# A helical minibinder on a DUF5333 protein

The starting design is a 75-residue minibinder with four helices, set against a mostly helical face of a DUF5333 domain-containing protein from Pararhodobacter. The structures and binding effects described here all come from assessing modelled interfaces, and none has been measured.

Target sequence: MKLGTFLPTTLATATLALSLAVTSAQAQTTPQAEVNATLMADDYIWSGLFSVAVADQIRNECARMDARTFRATRFLYDLYGKARDYGYSRDQIDTFRRDEANQELLRTWVMQYFDQNGVQLDAPETFCALGEAEIAAGTRAGTLLRAR

Starting binder: MTAKEQAVELILEYAEENPEDGEEEEEEIKEENPGKNFTPEEKAAYFAEDSFKKSGFDNLEDFFEDLKDVLSSFV

A model of the two together, with the target as the first chain:
């Protein structure tokens, strides 16, 4: 048996209800791939996320380093606000920040930086040495760290 | 309690549990507001308000929930 095309008829009243449902935020949504590309291309945002990730791993691996938690928190919200300045919604920015490919890319940048600066993942003191150098040089990551 | 009051309490509790962070927050707020005296509650409110404004969150309830997640990641 061959099947023809089945096209169900929609009710006019359902169309009016759908019009009310489409009243606002859904009409002009930027595609997520464009959002991600734009935010990754923003040097302030991406280098800021990089610096936070560097500081975070140093404080996790080096027992004599702490994060400056309130400073880091205010900085993260500043980065979030910069992403909002593009006109993106919170959901678009949260999707960007949780995206597994973006996180893997950021991790790759952080790992290359550690490798270039003599950090060995199985040697916690090499993280401590980098943390001290970052603080002394006044890098963005260094401003987020405190020596115990 | 309002979302703002909840955020203030969270920040105060974190500062009490983490005194070095609390002292740094106080010093930074003083540098940003020379000549002003802040109670501990006023400093926590300043932090919450500044962070909320910087973040571009649309409402304090969503901001407070995010702040809980952010601060807990440093514990």

The binder's first two helices gather around the target's Thr69 and Phe70, with acidic side chains reaching toward nearby arginines. The third and fourth lie along the target's Thr73, Arg74 and Tyr77. Each step alters the parent, meaning the best design so far. Residues belong to the binder unless identified as the target's.

## Around the target's Phe70 and Tyr77

Glu25 rests on the target's Phe70, and Phe57, in a loop, on the target's Tyr77, Tyr80 and Arg90. Do Glu25 to Lys and Phe57 to Thr raise predicted binding, lower it or leave it alone? They lower it sharply, and the complex can no longer be modelled with confidence. Adding positive charge near arginines and removing an aromatic ring are both plausible causes.

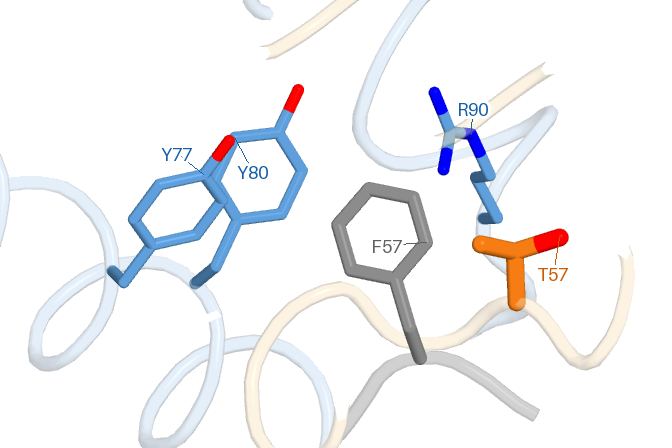
Phe57 to Thr beside the target's Tyr77, Tyr80 and Arg90, with the old side chain gray, the new one orange and target residues blue. Here and below, any dashes link polar atoms that lie close in one sampled model; the description keeps to bonds found in a majority of the models.

Glu24 forms salt bridges with the target's Arg68 and Arg146, while Ser55 touches the target's Tyr77. What do Glu24 to Val and Ser55 to Ile do to computed affinity? It falls steeply. Val24 meets the target's Phe70, and Ile55 reaches the target's Tyr77, Tyr80 and Arg84, but these contacts apparently cannot replace the lost charge pairing.

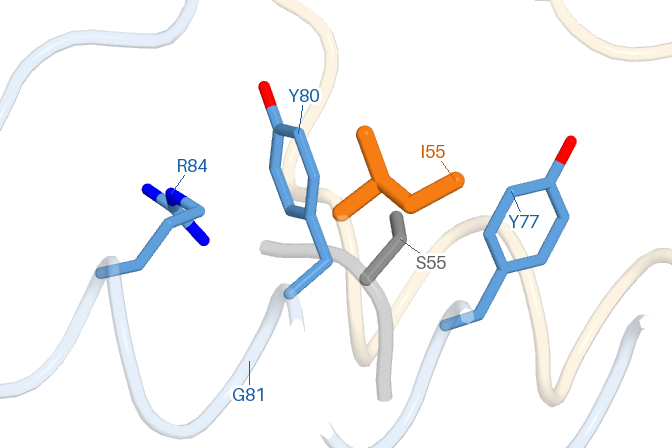
Ser55 to Ile with the target's Tyr77, Tyr80, Gly81 and Arg84.

Tyr14 lies on the target's Thr69 and Phe70, hydrogen bonding to the threonine, and Leu71 grazes the same patch. After Tyr14 to Ile and Leu71 to Gly, how does the binder compare with the parent? It is predicted to bind far worse. Ile14 keeps the packing without the hydrogen bond, and Gly71 loses touch. Glycine may also loosen the fourth helix.

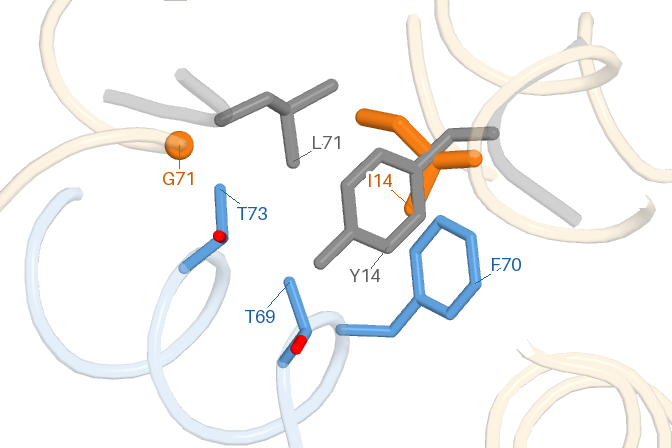
Tyr14 to Ile and Leu71 to Gly near the target's Thr69, Phe70 and Thr73.

In that helix, Asp62 pairs with the target's Arg90, and Leu67's backbone hydrogen bonds to the target's Tyr77. How is modelled binding affected by Asp62 to Gln and Leu67 to Ile? Very badly. Gln62 still touches the arginine and Ile67 adds packing on the tyrosine. The lost charge may matter, although Asp66 picks up that salt bridge, and branched isoleucine may suit the helix less well.

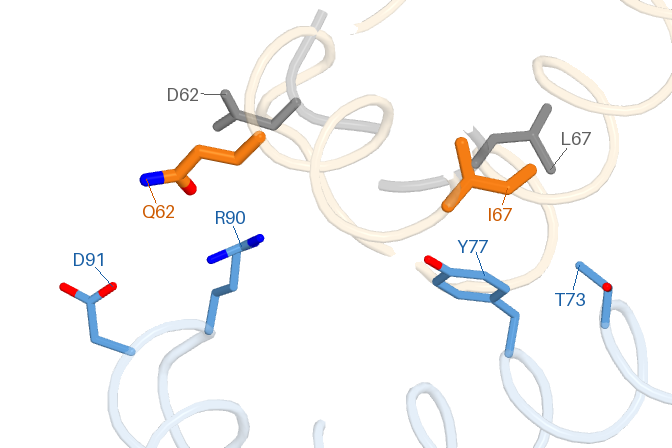
Asp62 to Gln and Leu67 to Ile with the target's Thr73, Tyr77 and Arg90.

Gly22 hardly reaches the target's Phe70, whereas Phe47 spans the target's Phe70, Thr73 and Arg74. Does predicted binding rise, fall or hold with Gly22 to Trp and Phe47 to Gln? It falls a long way. Trp22 reaches the phenylalanine, but Gln47 keeps only the arginine, probably leaving a nonpolar patch poorly covered.

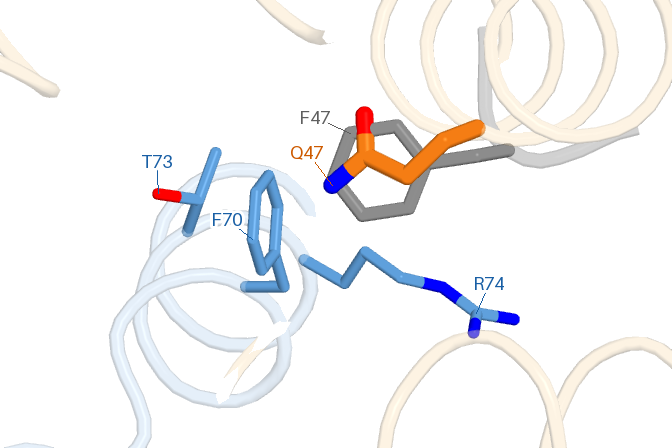
Phe47 to Gln facing the target's Phe70, Thr73 and Arg74.

Asp66 hydrogen bonds to the target's Tyr77 and pairs with the target's Arg97, while Val70 sits on the target's Thr73. What effect do Asp66 to Glu and Val70 to Ala have on expected affinity? It drops sharply, and no reliable docked arrangement emerges. The charge is preserved, so the acid's extra length or alanine's smaller bulk may be responsible.

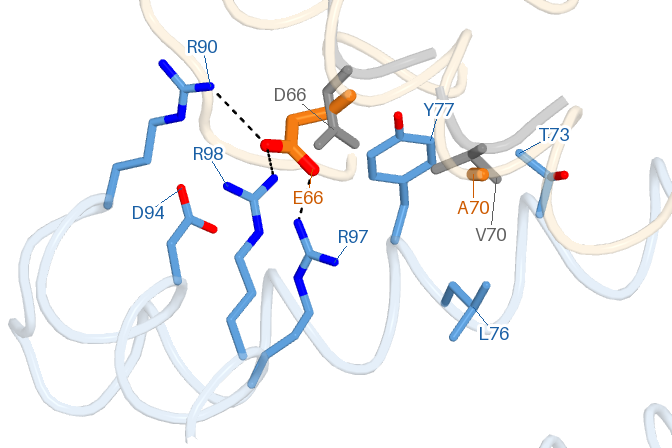
Asp66 to Glu and Val70 to Ala near the target's Thr73, Tyr77 and Arg97.

## The arginines and their neighbors

Glu28 bridges the target's Arg71 and Arg74, and Leu67 has its backbone bond to the target's Tyr77. With Glu28 to Arg and Leu67 to Tyr, how does the binder measure up to the parent? Its modelled binding is much weaker. Tyr67 packs against the target's Thr73 and Tyr77, but Arg28 crowds the target's Arg74, which loses its salt bridges to Glu32 and Asp50 as well. Repulsion seems to disrupt the whole cluster.

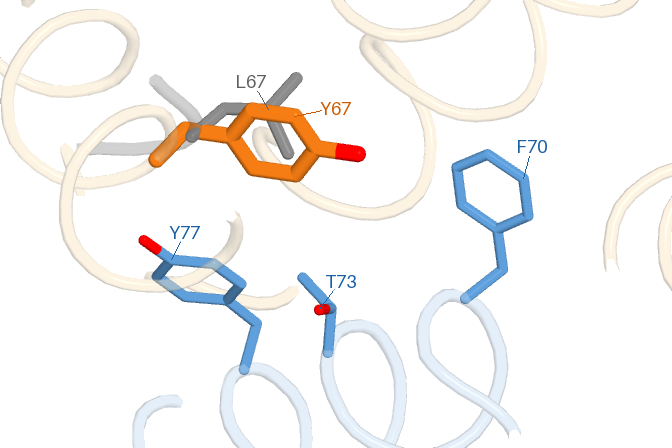
Leu67 to Tyr beside the target's Phe70, Thr73 and Tyr77.

Glu20 pairs with the target's Arg146 while lying near the target's like-charged Asp66, and Glu32 pairs with the target's Arg74. How does predicted binding respond to Glu20 to Asp and Glu32 to Met? It suffers greatly. Asp20 keeps its salt bridge, but Met32 finds no lasting partner. Asp21 and Glu24 also let go of the target's Arg146 and Arg68, respectively, so the shorter acid may unsettle its neighbors.

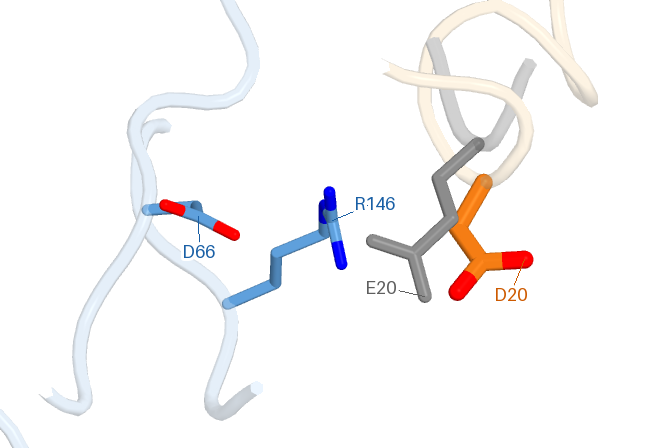
Glu20 to Asp with the target's Asp66 and Arg146.

Tyr14 covers the target's Thr69 and Phe70, and Glu28 holds the target's Arg71 and Arg74. Do Tyr14 to Trp and Glu28 to Arg strengthen computed binding, weaken it or neither? They weaken it. Trp14 retains the packing but drops the hydrogen bond to the threonine, and Arg28 again sits against a like charge. The loss is smaller than when Arg28 came with Tyr67, suggesting that Trp14 is the better tolerated companion.

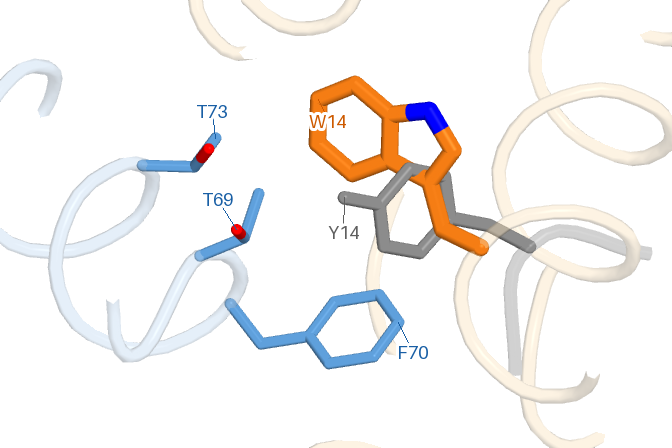
Tyr14 to Trp over the target's Thr69, Phe70 and Thr73.

Glu28 and Glu32, a helical turn apart, share the target's Arg74. What happens to predicted affinity with Glu28 to Met and Glu32 to Leu? It decreases. Met28 leans on the arginine, while Leu32 makes no consistent contact. Neither adds repulsion, so the loss suggests that the salt bridges are useful in themselves.

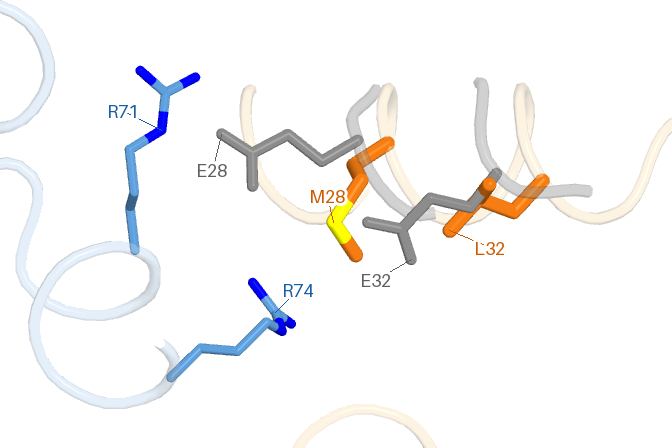
Glu28 to Met and Glu32 to Leu opposite the target's Arg71 and Arg74.

Asp66 and Leu67 both hydrogen bond to the target's Tyr77, and the aspartate also pairs with the target's Arg97. Following Asp66 to Gln and Leu67 to Thr, where does the binder stand against the parent? Far behind in predicted binding, with its placement on the target uncertain. There are no dependable contacts to interpret, but the changes remove a charge and introduce a poor helix former.

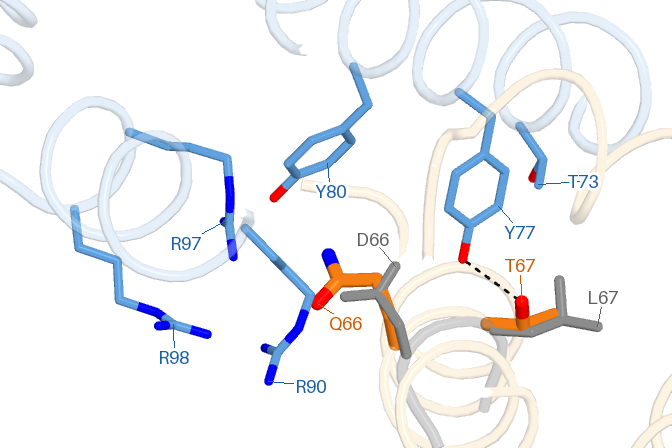
Asp66 to Gln and Leu67 to Thr near the target's Tyr77, Arg90 and Arg97.

In the third helix, Tyr46 has no regular contact with the target, and Asp50 pairs with the target's Arg74. How is modelled binding affected by Tyr46 to Phe and Asp50 to Tyr? Negatively. Phe46 stays out of the interface. Tyr50 lies against the arginine and hydrogen bonds to the target's Asp78, which seems a poor trade for the salt bridge.

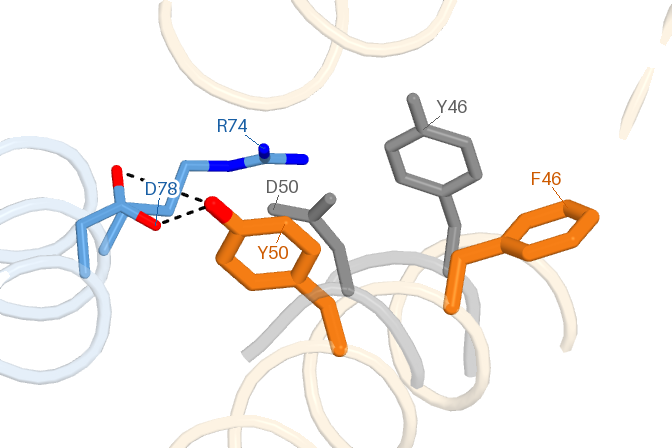
Asp50 to Tyr and Tyr46 to Phe, shown with the target's Arg74 and Asp78.

Glu28 pairs with the target's Arg71 and Arg74, and Asp66 engages the target's Tyr77 and Arg97. Does expected binding go up, go down or stay level with Glu28 to Thr and Asp66 to Arg? It goes down steeply. Thr28 only brushes the target's Arg74. Arg66 finds the target's Asp94, but loses the hydrogen bond to the tyrosine and presses against the target's Arg97. Losing acids at both sites is the likely cost.

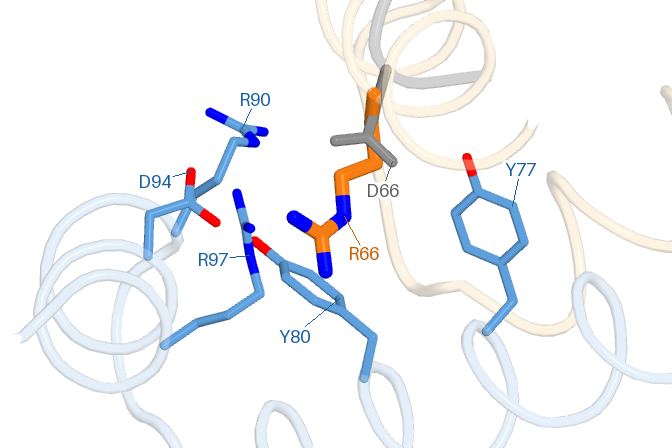
Asp66 to Arg among the target's Tyr77, Arg90, Asp94 and Arg97.

## Along the target's Thr69 to Arg74

Glu32 pairs with the target's Arg74, and Phe47 covers the target's Phe70, Thr73 and Arg74. What do Glu32 to Ile and Phe47 to Tyr do to computed affinity? They reduce it. Ile32 falls out of contact. Tyr47 hydrogen bonds to the backbone of the target's Phe70 but leaves the threonine, so the added hydroxyl may shift the ring from its seat.

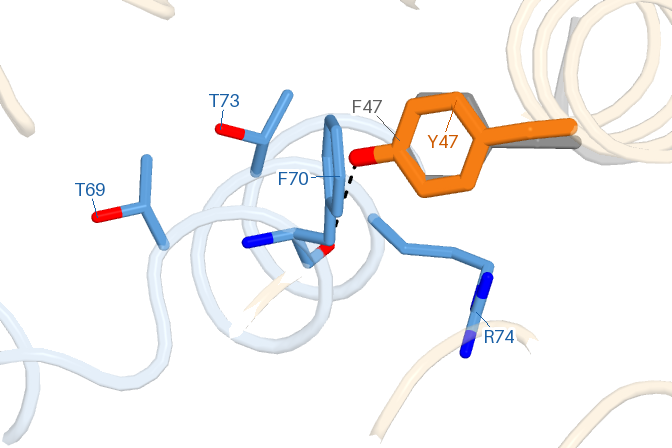
Phe47 to Tyr with the target's Thr69, Phe70, Thr73 and Arg74.

Glu20 meets the target's Arg146, while Phe74 nestles against the target's Thr69, Ala72 and Leu76. After Glu20 to Asp and Phe74 to Tyr, how does the binder compare with the parent? It is expected to bind much less well. Asp20 keeps its salt bridge, but Asp21 and Glu24 again lose arginine partners. Tyr74 exchanges the target's Leu76 for the target's Ala67, perhaps because its hydroxyl fits poorly in nonpolar surroundings.

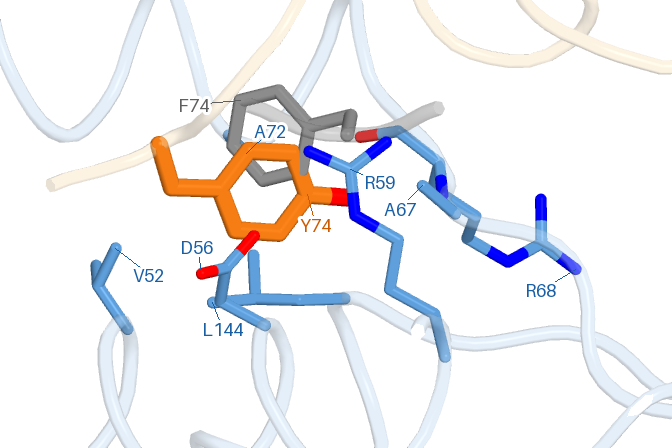
Phe74 to Tyr near the target's Val52, Ala67 and Ala72, with the old binder laid onto the new pose.

Leu71 skims the target's Thr69, Phe70 and Thr73, and Val75, at the chain's end, makes no stable contact. How does predicted binding fare with Leu71 to Met and Val75 to Ala? It improves, and this design becomes the parent. Met71 settles onto the patch that leucine only skimmed, and Ala75's backbone hydrogen bonds to the target's Arg59. Methionine's flexible reach probably fills a gap, though either change could account for the gain.

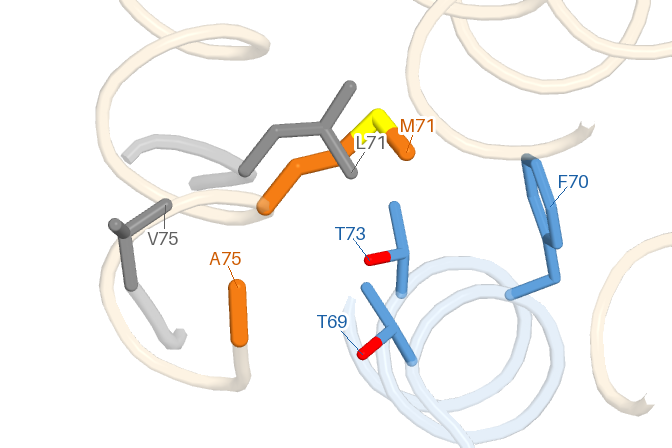
Leu71 to Met and Val75 to Ala, shown with the target's Thr69, Phe70 and Thr73.

In this parent, Glu25 touches the target's Phe70 and pairs with the target's Arg74, while Ser51 rests on the target's Tyr77. Do Glu25 to Leu and Ser51 to Asn increase modelled binding, decrease it or leave it unchanged? They increase it, and both are carried forward. Leu25 gives up the salt bridge but offers the phenylalanine a nonpolar partner. Asn51 touches both the arginine and the tyrosine, and Lys54 gains a salt bridge to the target's Asp78. With other acids already around it, the arginine can probably spare Glu25.

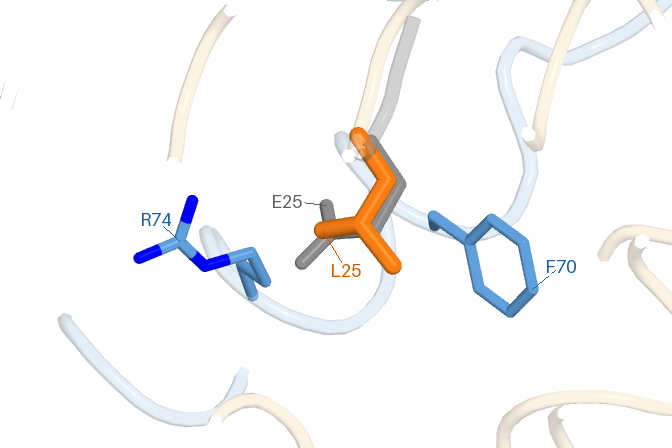
Glu25 to Leu beside the target's Phe70 and Arg74.

Asp21 now touches the target's Phe70 and pairs with the target's Arg146, and Phe74 contacts the target's Val52, Thr69, Ala72 and Thr73. What effect do Asp21 to Tyr and Phe74 to His have on predicted affinity? It declines. Tyr21 lies against the arginine without balancing its charge. His74 makes a backbone hydrogen bond with the target's Thr69 but packs only against the alanine, suggesting that this hollow prefers a less polar ring.

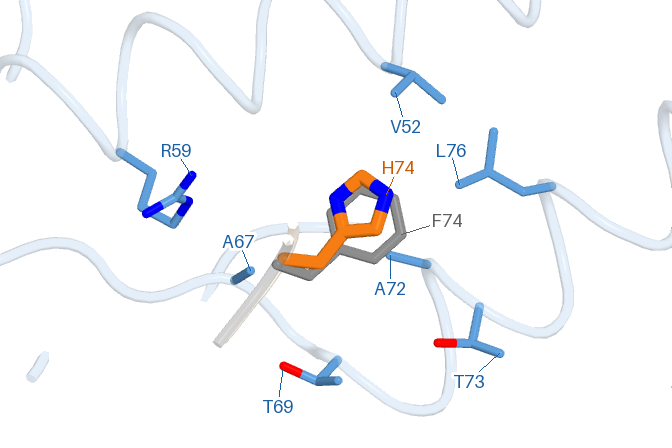
Phe74 to His among the target's Val52, Thr69, Ala72 and Thr73.

## What this surface asks of a binder

The best design carries Glu25 to Leu, Ser51 to Asn, Leu71 to Met and Val75 to Ala. Its interface is modelled confidently, and it is predicted to bind far better than the start.

Final binder: MTAKEQAVELILEYAEENPEDGEELEEEIKEENPGKNFTPEEKAAYFAEDNFKKSGFDNLEDFFEDLKDVMSSFA

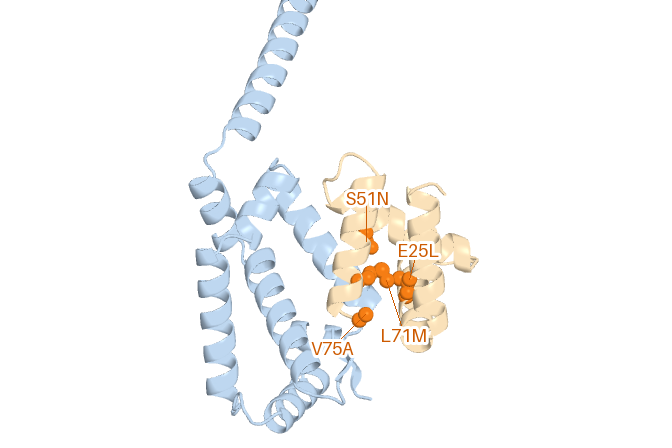
The final complex, with the target pale blue, the binder pale orange and side chains that differ from the start as orange spheres.

Because changes came in pairs, each position's role is an inference. The predictions favor largely nonpolar cover for the target's Thr69, Phe70 and Thr73, supplied by Tyr14, Leu25, Phe47, Val70 and Met71, with Phe74 tucked beside the target's Val52 and Ala72. Small Ala75 ends the chain at the target's Arg59.

Around that patch, they favor acids facing arginines: Glu20, Asp21 and Glu24 for the target's Arg146, Glu24 also for the target's Arg68 and Arg71, and Glu28, Glu32 and Asp50 for the target's Arg74. The target's Tyr77 is well served by polar Asn51, the short acid Asp66 and the backbone of Leu67.

The models argue against neutralizing or reversing these acids, altering their length at positions 20 and 66, shrinking the nonpolar side chains, or making the rings at 47 and 74 more polar.